Client: The target is a putative enzyme inhibitor from Ricinus communis.

Target sequence: MANLVLSNATDALTYIQELIKQGADPQLQKPLANCAELYIPVVKYNLPQAINALLRGRFGFTSYLLSDAGKQADACEKNFSDSNQSPLSDRNRLISNLCDVAVAILNLLQKG

Starting minibinder: SNMFEQLEELLRVGIPKTSDPALKEAFSIMIEALRRAGGSLRGFLRYLEEAESEVRSSKPRVASALSSVIKTVRRIIASQ

Structure prediction before any mutation:
């Protein structure tokens, strides 16, 4: 199941959209909307393209796409300040960490 | 269903895509480390460090590949 990163990002986006729909804390609506805008292209473009690039042996492109996806998870987390505690921190951290380790592995493949 | 399963799948796809036997061996070691980690980044790091130490003198190219991933995992753990 090469798409489990996509599953985690899809779950994060679904959760964000549910929190917005439920009328979560008004102070969280703008950060949550910003996070949805960051995660939509990750789910629709970065991760499906990364899976395809990996299967085609395009390790540099795969590494770029995953690095960019990890940056979006980090950017989502930064939308929440100290006064706006993030409901997404565990999910954002998981995706960012996965992308970082995957990029390290892909960089080895790119060199070898 | 977690990060470790995804990393294991990446490593498995990667093994046939390199002709470097040191990299194939390093990836096999990383897969074993993920399986033994019990879902823990600290467990993953511990196994990788032990394996790197064991092969450092006899297989420096395998050790070098392990070190690259070790550095990333250490950084992640330090940032928690």

Consultant: All structures and binding effects discussed here are computed predictions, not measurements.

Client: What does S79T do to the starting design?

Consultant: Binder Ser79, in helix 4, has no lasting contact with the target. The mutant ranks about the same, so the baseline stays. Thr79 makes no lasting contact either, which probably leaves its extra methyl group with little to do. Binder Glu9 loses touch with target Met1 at no apparent cost.

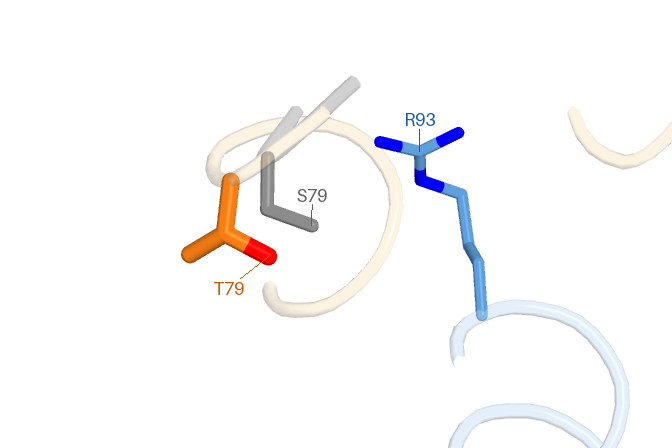
S79T is shown near target Arg93, with the old side chain gray, the new one orange and the target's residues blue. Dashes in these pictures mark polar contacts in a single prediction; only those that persist from model to model count as bonds in the text.

Client: What about L10V together with L41T?

Consultant: Binder Leu10, in helix 1, rests against target Leu54, Ala102, Ile105 and Leu106, while Leu41 in helix 3 only grazes target Asn97. Predicted affinity is far lower, and the binder cannot be placed reliably on the target. Valine may be too short for that hydrophobic patch, or polar threonine may unsettle the binder's fold. The two effects cannot be separated.

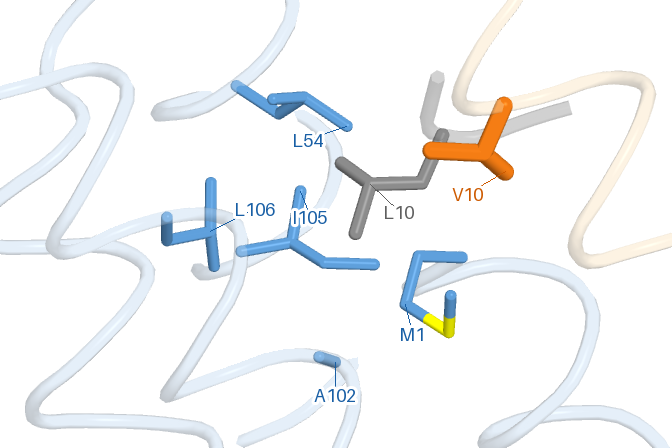
L10V is shown with target Leu54, Ala102, Ile105 and Leu106.

Client: And L23W?

Consultant: Binder Leu23, in helix 2, lies against target Leu108 and Leu109. Tryptophan is expected to hurt badly. No dependable bound arrangement emerges, so there are no new contacts to read. The indole ring is probably too bulky for a space that accommodates leucine.

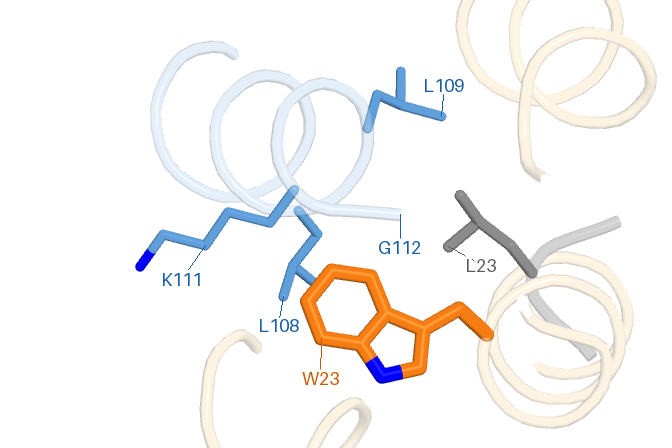
L23W appears beside target Leu108, Leu109, Lys111 and Gly112.

Client: How does Q6I with L10P fare?

Consultant: Both are in binder helix 1. Gln6 hydrogen-bonds to the backbone of target Leu4 and touches Leu4 and Leu98, and Leu10 covers the patch around target Ala102. This mutant ranks far worse. Ile6 touches target Val5 and Leu98 without the hydrogen bond, and Pro10 keeps only Leu54. Binder Glu5, Glu9 and Val13 gain contacts, while Met3, Thr18 and Leu23 lose some. Proline likely distorts the helix, though the missing glutamine could matter too.

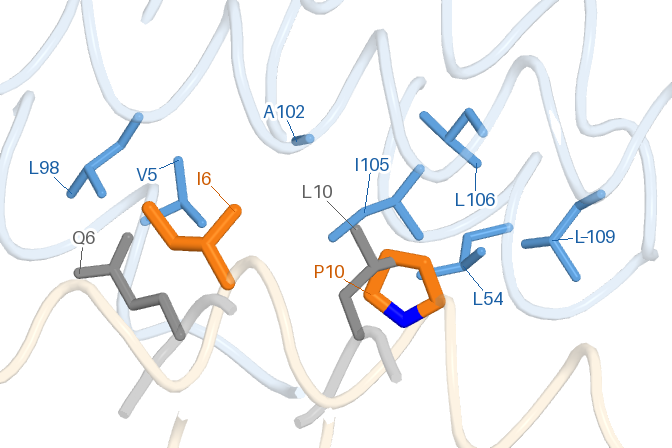
Q6I and L10P are drawn with target Val5, Leu54, Leu98, Ala102, Ile105, Leu106 and Leu109.

Client: What if the charge is reversed with E9K?

Consultant: Binder Glu9, in helix 1, leans on target Met1. The mutant is predicted to bind much worse. Lys9 finds no steady partner. Binder Gln6 trades target Leu98 for Met1, Leu7 loses Ala102, and Thr18 loses Leu109. Since S79T shed the Glu9 contact harmlessly, that loss is a poor explanation. The positive charge may instead shift how helix 1 sits.

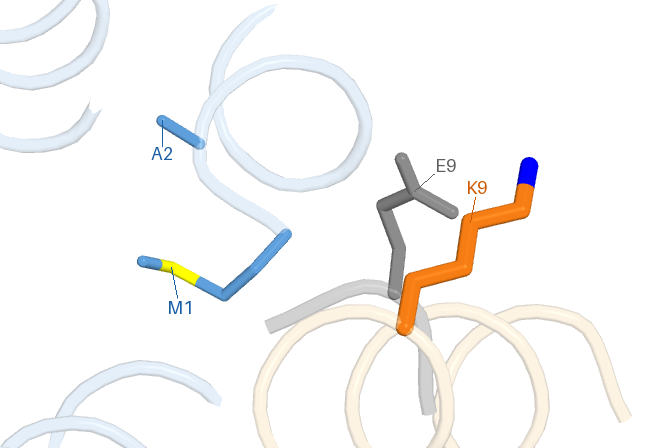
E9K is shown next to target Met1 and Ala2.

Client: What happens with G14L?

Consultant: Binder Gly14, in helix 1, just brushes target Leu109. Leucine is expected to enhance affinity, and this mutant becomes the baseline. Leu14 nestles against target Phe59, Leu106 and Leu109, although binder Leu10 gives up Ile105 and Leu106, and Leu23 gives up Leu109. The likely gain comes from filling a hydrophobic hollow that glycine leaves empty. Leucine also favors a helix more than glycine does.

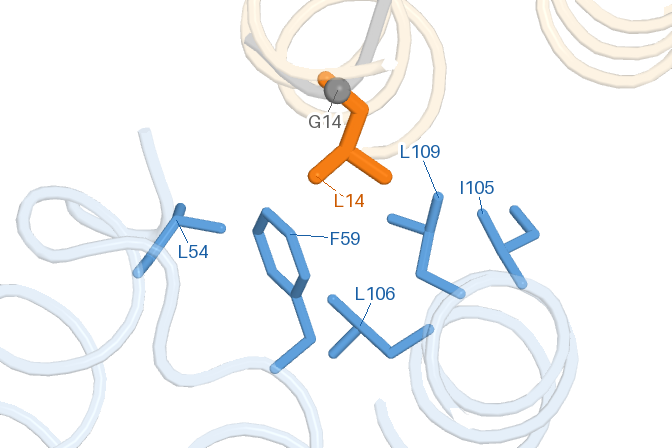
G14L is drawn among target Leu54, Phe59, Ile105, Leu106 and Leu109.

Client: With Leu14 in place, what does E5M do?

Consultant: Binder Glu5 is in helix 1 but has no regular partner on the target. Predicted affinity is essentially unchanged, and the mutation is not kept. Met5 has no partner either, though binder Gln6 picks up a hydrogen bond to the target's Leu4 backbone. A hydrophobic side chain presumably adds little with nothing to bury it against.

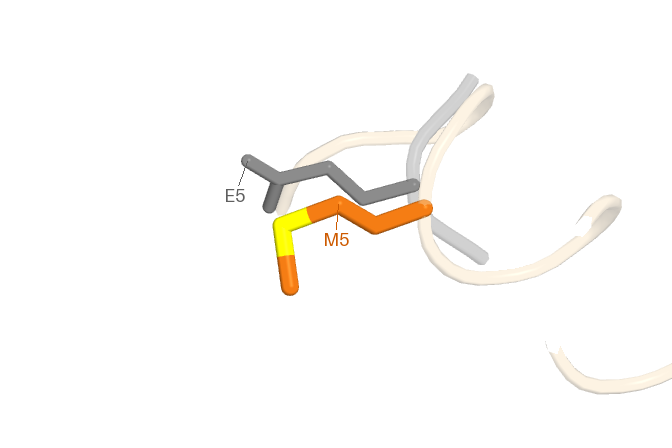
E5M is shown with no target residue close enough to draw.

Client: And T18I?

Consultant: Binder Thr18, in the loop after helix 1, touches target Leu109. The mutant ranks worse. Ile18 still touches Leu109, and binder Leu23 and Phe27 gain contacts with target Leu109 and Leu108. However, binder Val13 leaves target Leu54, and Lys17 loses a hydrogen bond to the Leu55 backbone. The larger, nonpolar residue may reshape the loop and pull the end of helix 1 away.

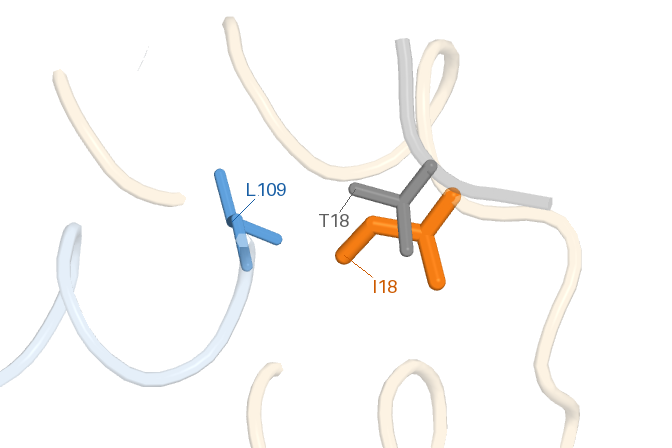
T18I is shown beside target Leu109.

Client: What comes of V13L plus G43E?

Consultant: Binder Val13, in helix 1, contacts target Met1 and Leu54, whereas Gly43 in helix 3 makes no consistent contact. The pair is predicted to bind better, so both join Leu14 in the baseline. Leu13 sits on target Leu54, Glu43 stays clear of the target, and binder Leu23 regains Leu109. Leucine may fit Leu54 more snugly, and either mutation could steady its helix. This mutant alone cannot apportion the credit.

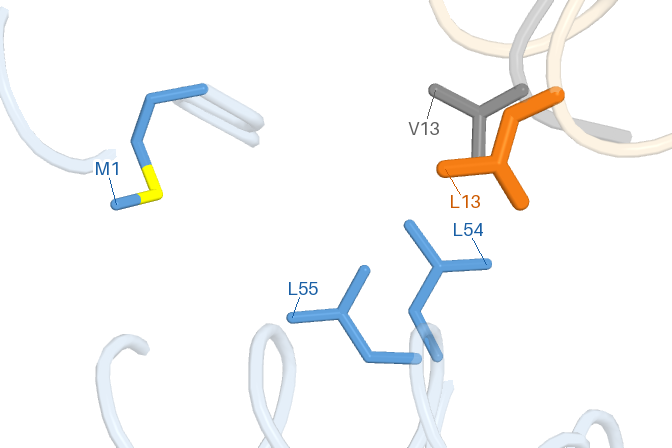
V13L is drawn with target Met1, Leu54 and Leu55.

Client: How about Q6I with I76Y?

Consultant: In this baseline, binder Gln6 touches target Asn3 and Leu98 and hydrogen-bonds to Asn8 and the Val5 backbone. Binder Ile76, in helix 4, touches target Asn97. The pair is expected to reduce affinity sharply. Ile6 meets target Met1, Leu4, Val5 and Leu98, but its side chain cannot hydrogen-bond. Tyr76 adds target Arg93, and binder Asn2 bonds to Asn8, yet binder Arg75 loses its salt bridge to Asp100. The lost polar links probably outweigh the added packing, and either mutation could be responsible.

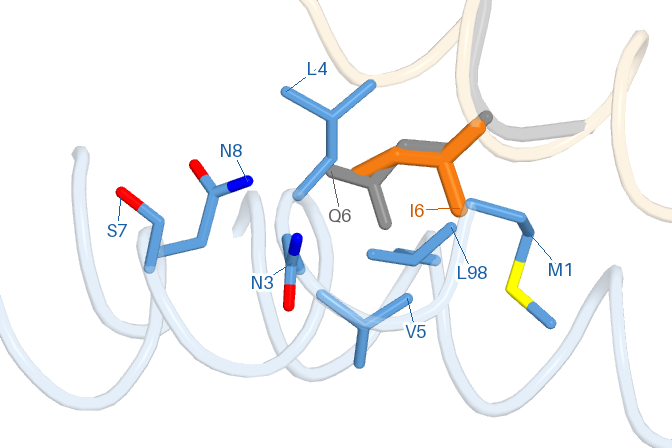
Q6I is shown with target Met1, Asn3, Leu4, Val5, Ser7, Asn8 and Leu98.

Client: What about M3E and V73A together?

Consultant: Binder Met3, in helix 1, lies across target Leu94, Asn97 and Leu98, and Val73 in helix 4 skims Val101. Predicted affinity is much lower. Glu3 retains only Leu94, and Ala73 has no stable contact. Binder Gln6 touches target Leu4 but loses its bond to Val5, and Leu23 slips off Leu109. A carboxylate probably suits those leucines poorly, though the smaller alanine may also loosen the binder's core.

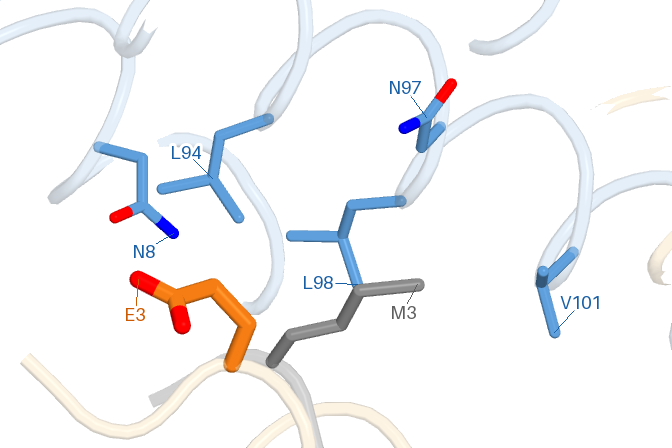
M3E appears with target Asn8, Leu94, Asn97, Leu98 and Val101.

Client: What does Q6H do by itself?

Consultant: It replaces the binder glutamine that bonds to target Val5 and Asn8 and touches Asn3 and Leu98. The mutant ranks far below the baseline. His6 contacts target Leu4 and Leu98 with neither hydrogen bond, and binder Leu23 loses Leu109. Histidine is polar, but its rigid ring probably cannot place a donor and acceptor where glutamine's flexible amide does.

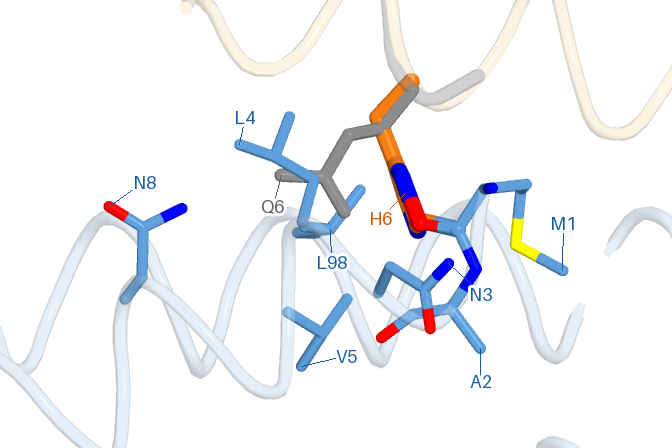
Q6H is drawn with target Met1, Ala2, Asn3, Leu4, Val5, Asn8 and Leu98.

Client: And Q6S?

Consultant: This removes the same amide, which links the binder to target Val5 and Asn8. Serine is expected to hurt, though less severely than histidine. Ser6 also touches target Leu4 and Leu98 without those hydrogen bonds. It is probably too short to make them, but small enough to avoid crowding. Every replacement tried here loses the bonds, suggesting that both reach and polar geometry matter.

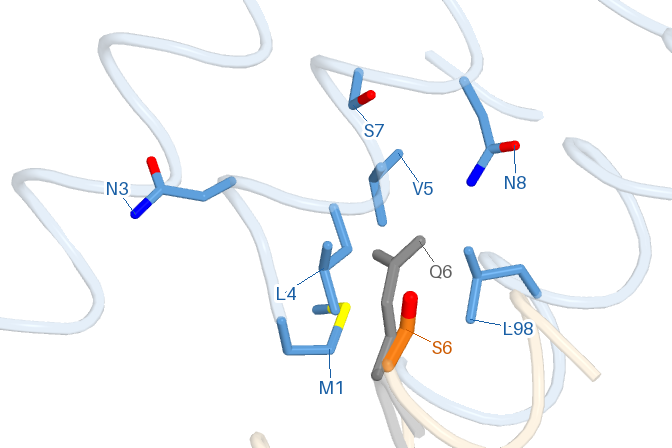
Q6S is shown among target Met1, Asn3, Leu4, Val5, Ser7, Asn8 and Leu98.

Client: What is the effect of L14Q?

Consultant: Binder Leu14 occupies the hollow lined by target Phe59, Leu106 and Leu109. With glutamine, the design is predicted to bind far worse, and its position on the target becomes uncertain. The side chains are similar in size, so the likely problem is burying an amide among nonpolar residues. Together with G14L, this suggests the site needs bulk that is hydrophobic.

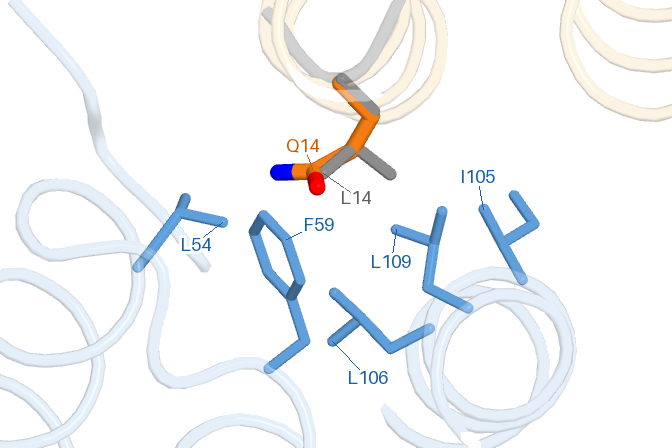
L14Q, laid onto the earlier design's pose, is shown with target Leu54, Phe59, Ile105, Leu106 and Leu109.

Client: How do R61K and T72V do as a pair?

Consultant: Both are in binder helix 4. Arg61 has no persistent target contact, and Thr72 rests on target Asp100, Val101 and Ala104. The ranking hardly moves, and neither is adopted. Lys61 remains unengaged, and Val72 keeps threonine's partners. The two have nearly the same shape, so the hydroxyl at position 72 seems dispensable.

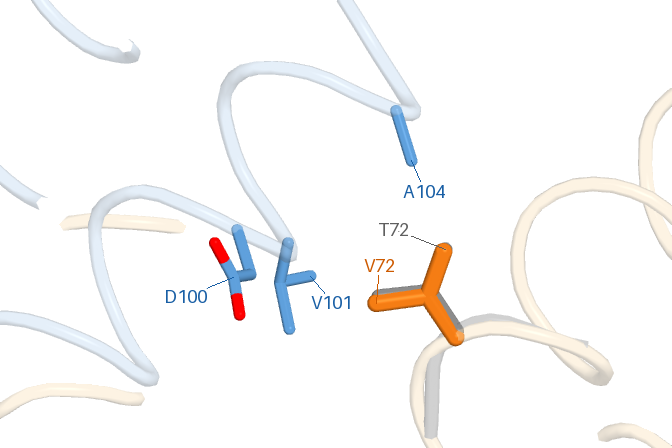
T72V is drawn with target Asp100, Val101 and Ala104.

Client: What if L13V restores the valine while Glu43 stays?

Consultant: Binder Leu13 sits against target Leu54. The reversal ranks worse. Val13 still touches Leu54, and binder Gln6 adds target Leu4, so the contacts alone don't explain the drop. Leucine's longer reach or greater helix preference may be the reason. This mutant isolates position 13 and supports crediting Leu13 in the earlier pair, while the value of Glu43 remains unsettled.

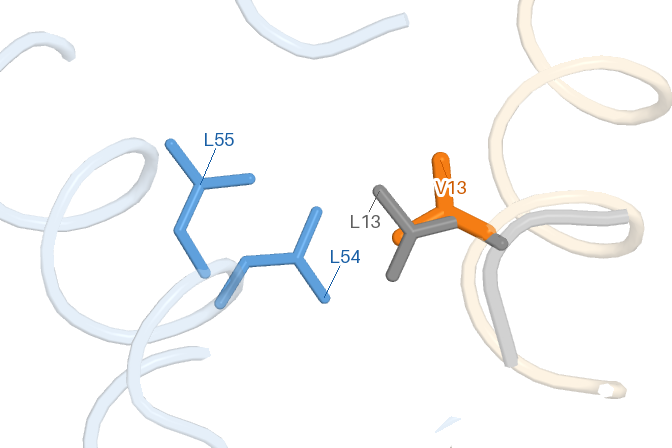
L13V is shown beside target Leu54 and Leu55.

Client: Which design is best overall?

Consultant: The baseline carrying V13L, G14L and G43E. It ranks far better than the start, and its interface is predicted with confidence.

Final sequence: SNMFEQLEELLRLLIPKTSDPALKEAFSIMIEALRRAGGSLREFLRYLEEAESEVRSSKPRVASALSSVIKTVRRIIASQ

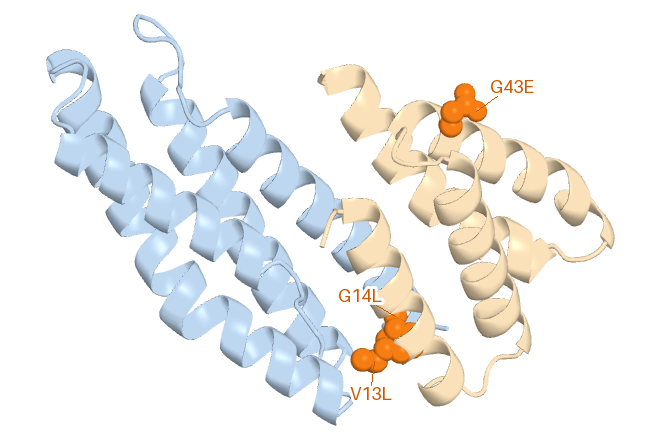
The whole final complex is shown with the target pale blue, the binder pale orange and side chains that differ from the start as orange spheres.

Client: What does this target want from a binder?

Consultant: The predictions favor a hydrophobic face on binder helix 1. Met3 and Leu7 cover the area around target Leu98, Leu10 and Leu13 meet Leu54, Leu11 meets Ile105, and Leu14 fills the hollow by Phe59, Leu106 and Leu109. At the polar edge, they favor glutamine at position 6, bonding to target Asn8 and the Val5 backbone.

Binder Leu23, Phe27 and Ala65 cover target Leu108 and Leu109 between them. Position 72 appears to accept threonine or valine, Ile76 touches target Asn97, and Arg75 pairs with Asp100, although several of these supporting residues are never varied alone.

The predictions argue against glycine or glutamine at binder position 14, valine at 13, tryptophan at 23, lysine at 9, isoleucine at 18 and replacing Gln6. Valine or proline at 10, glutamate at 3 and tyrosine at 76 also look risky, though that evidence comes only from paired mutations.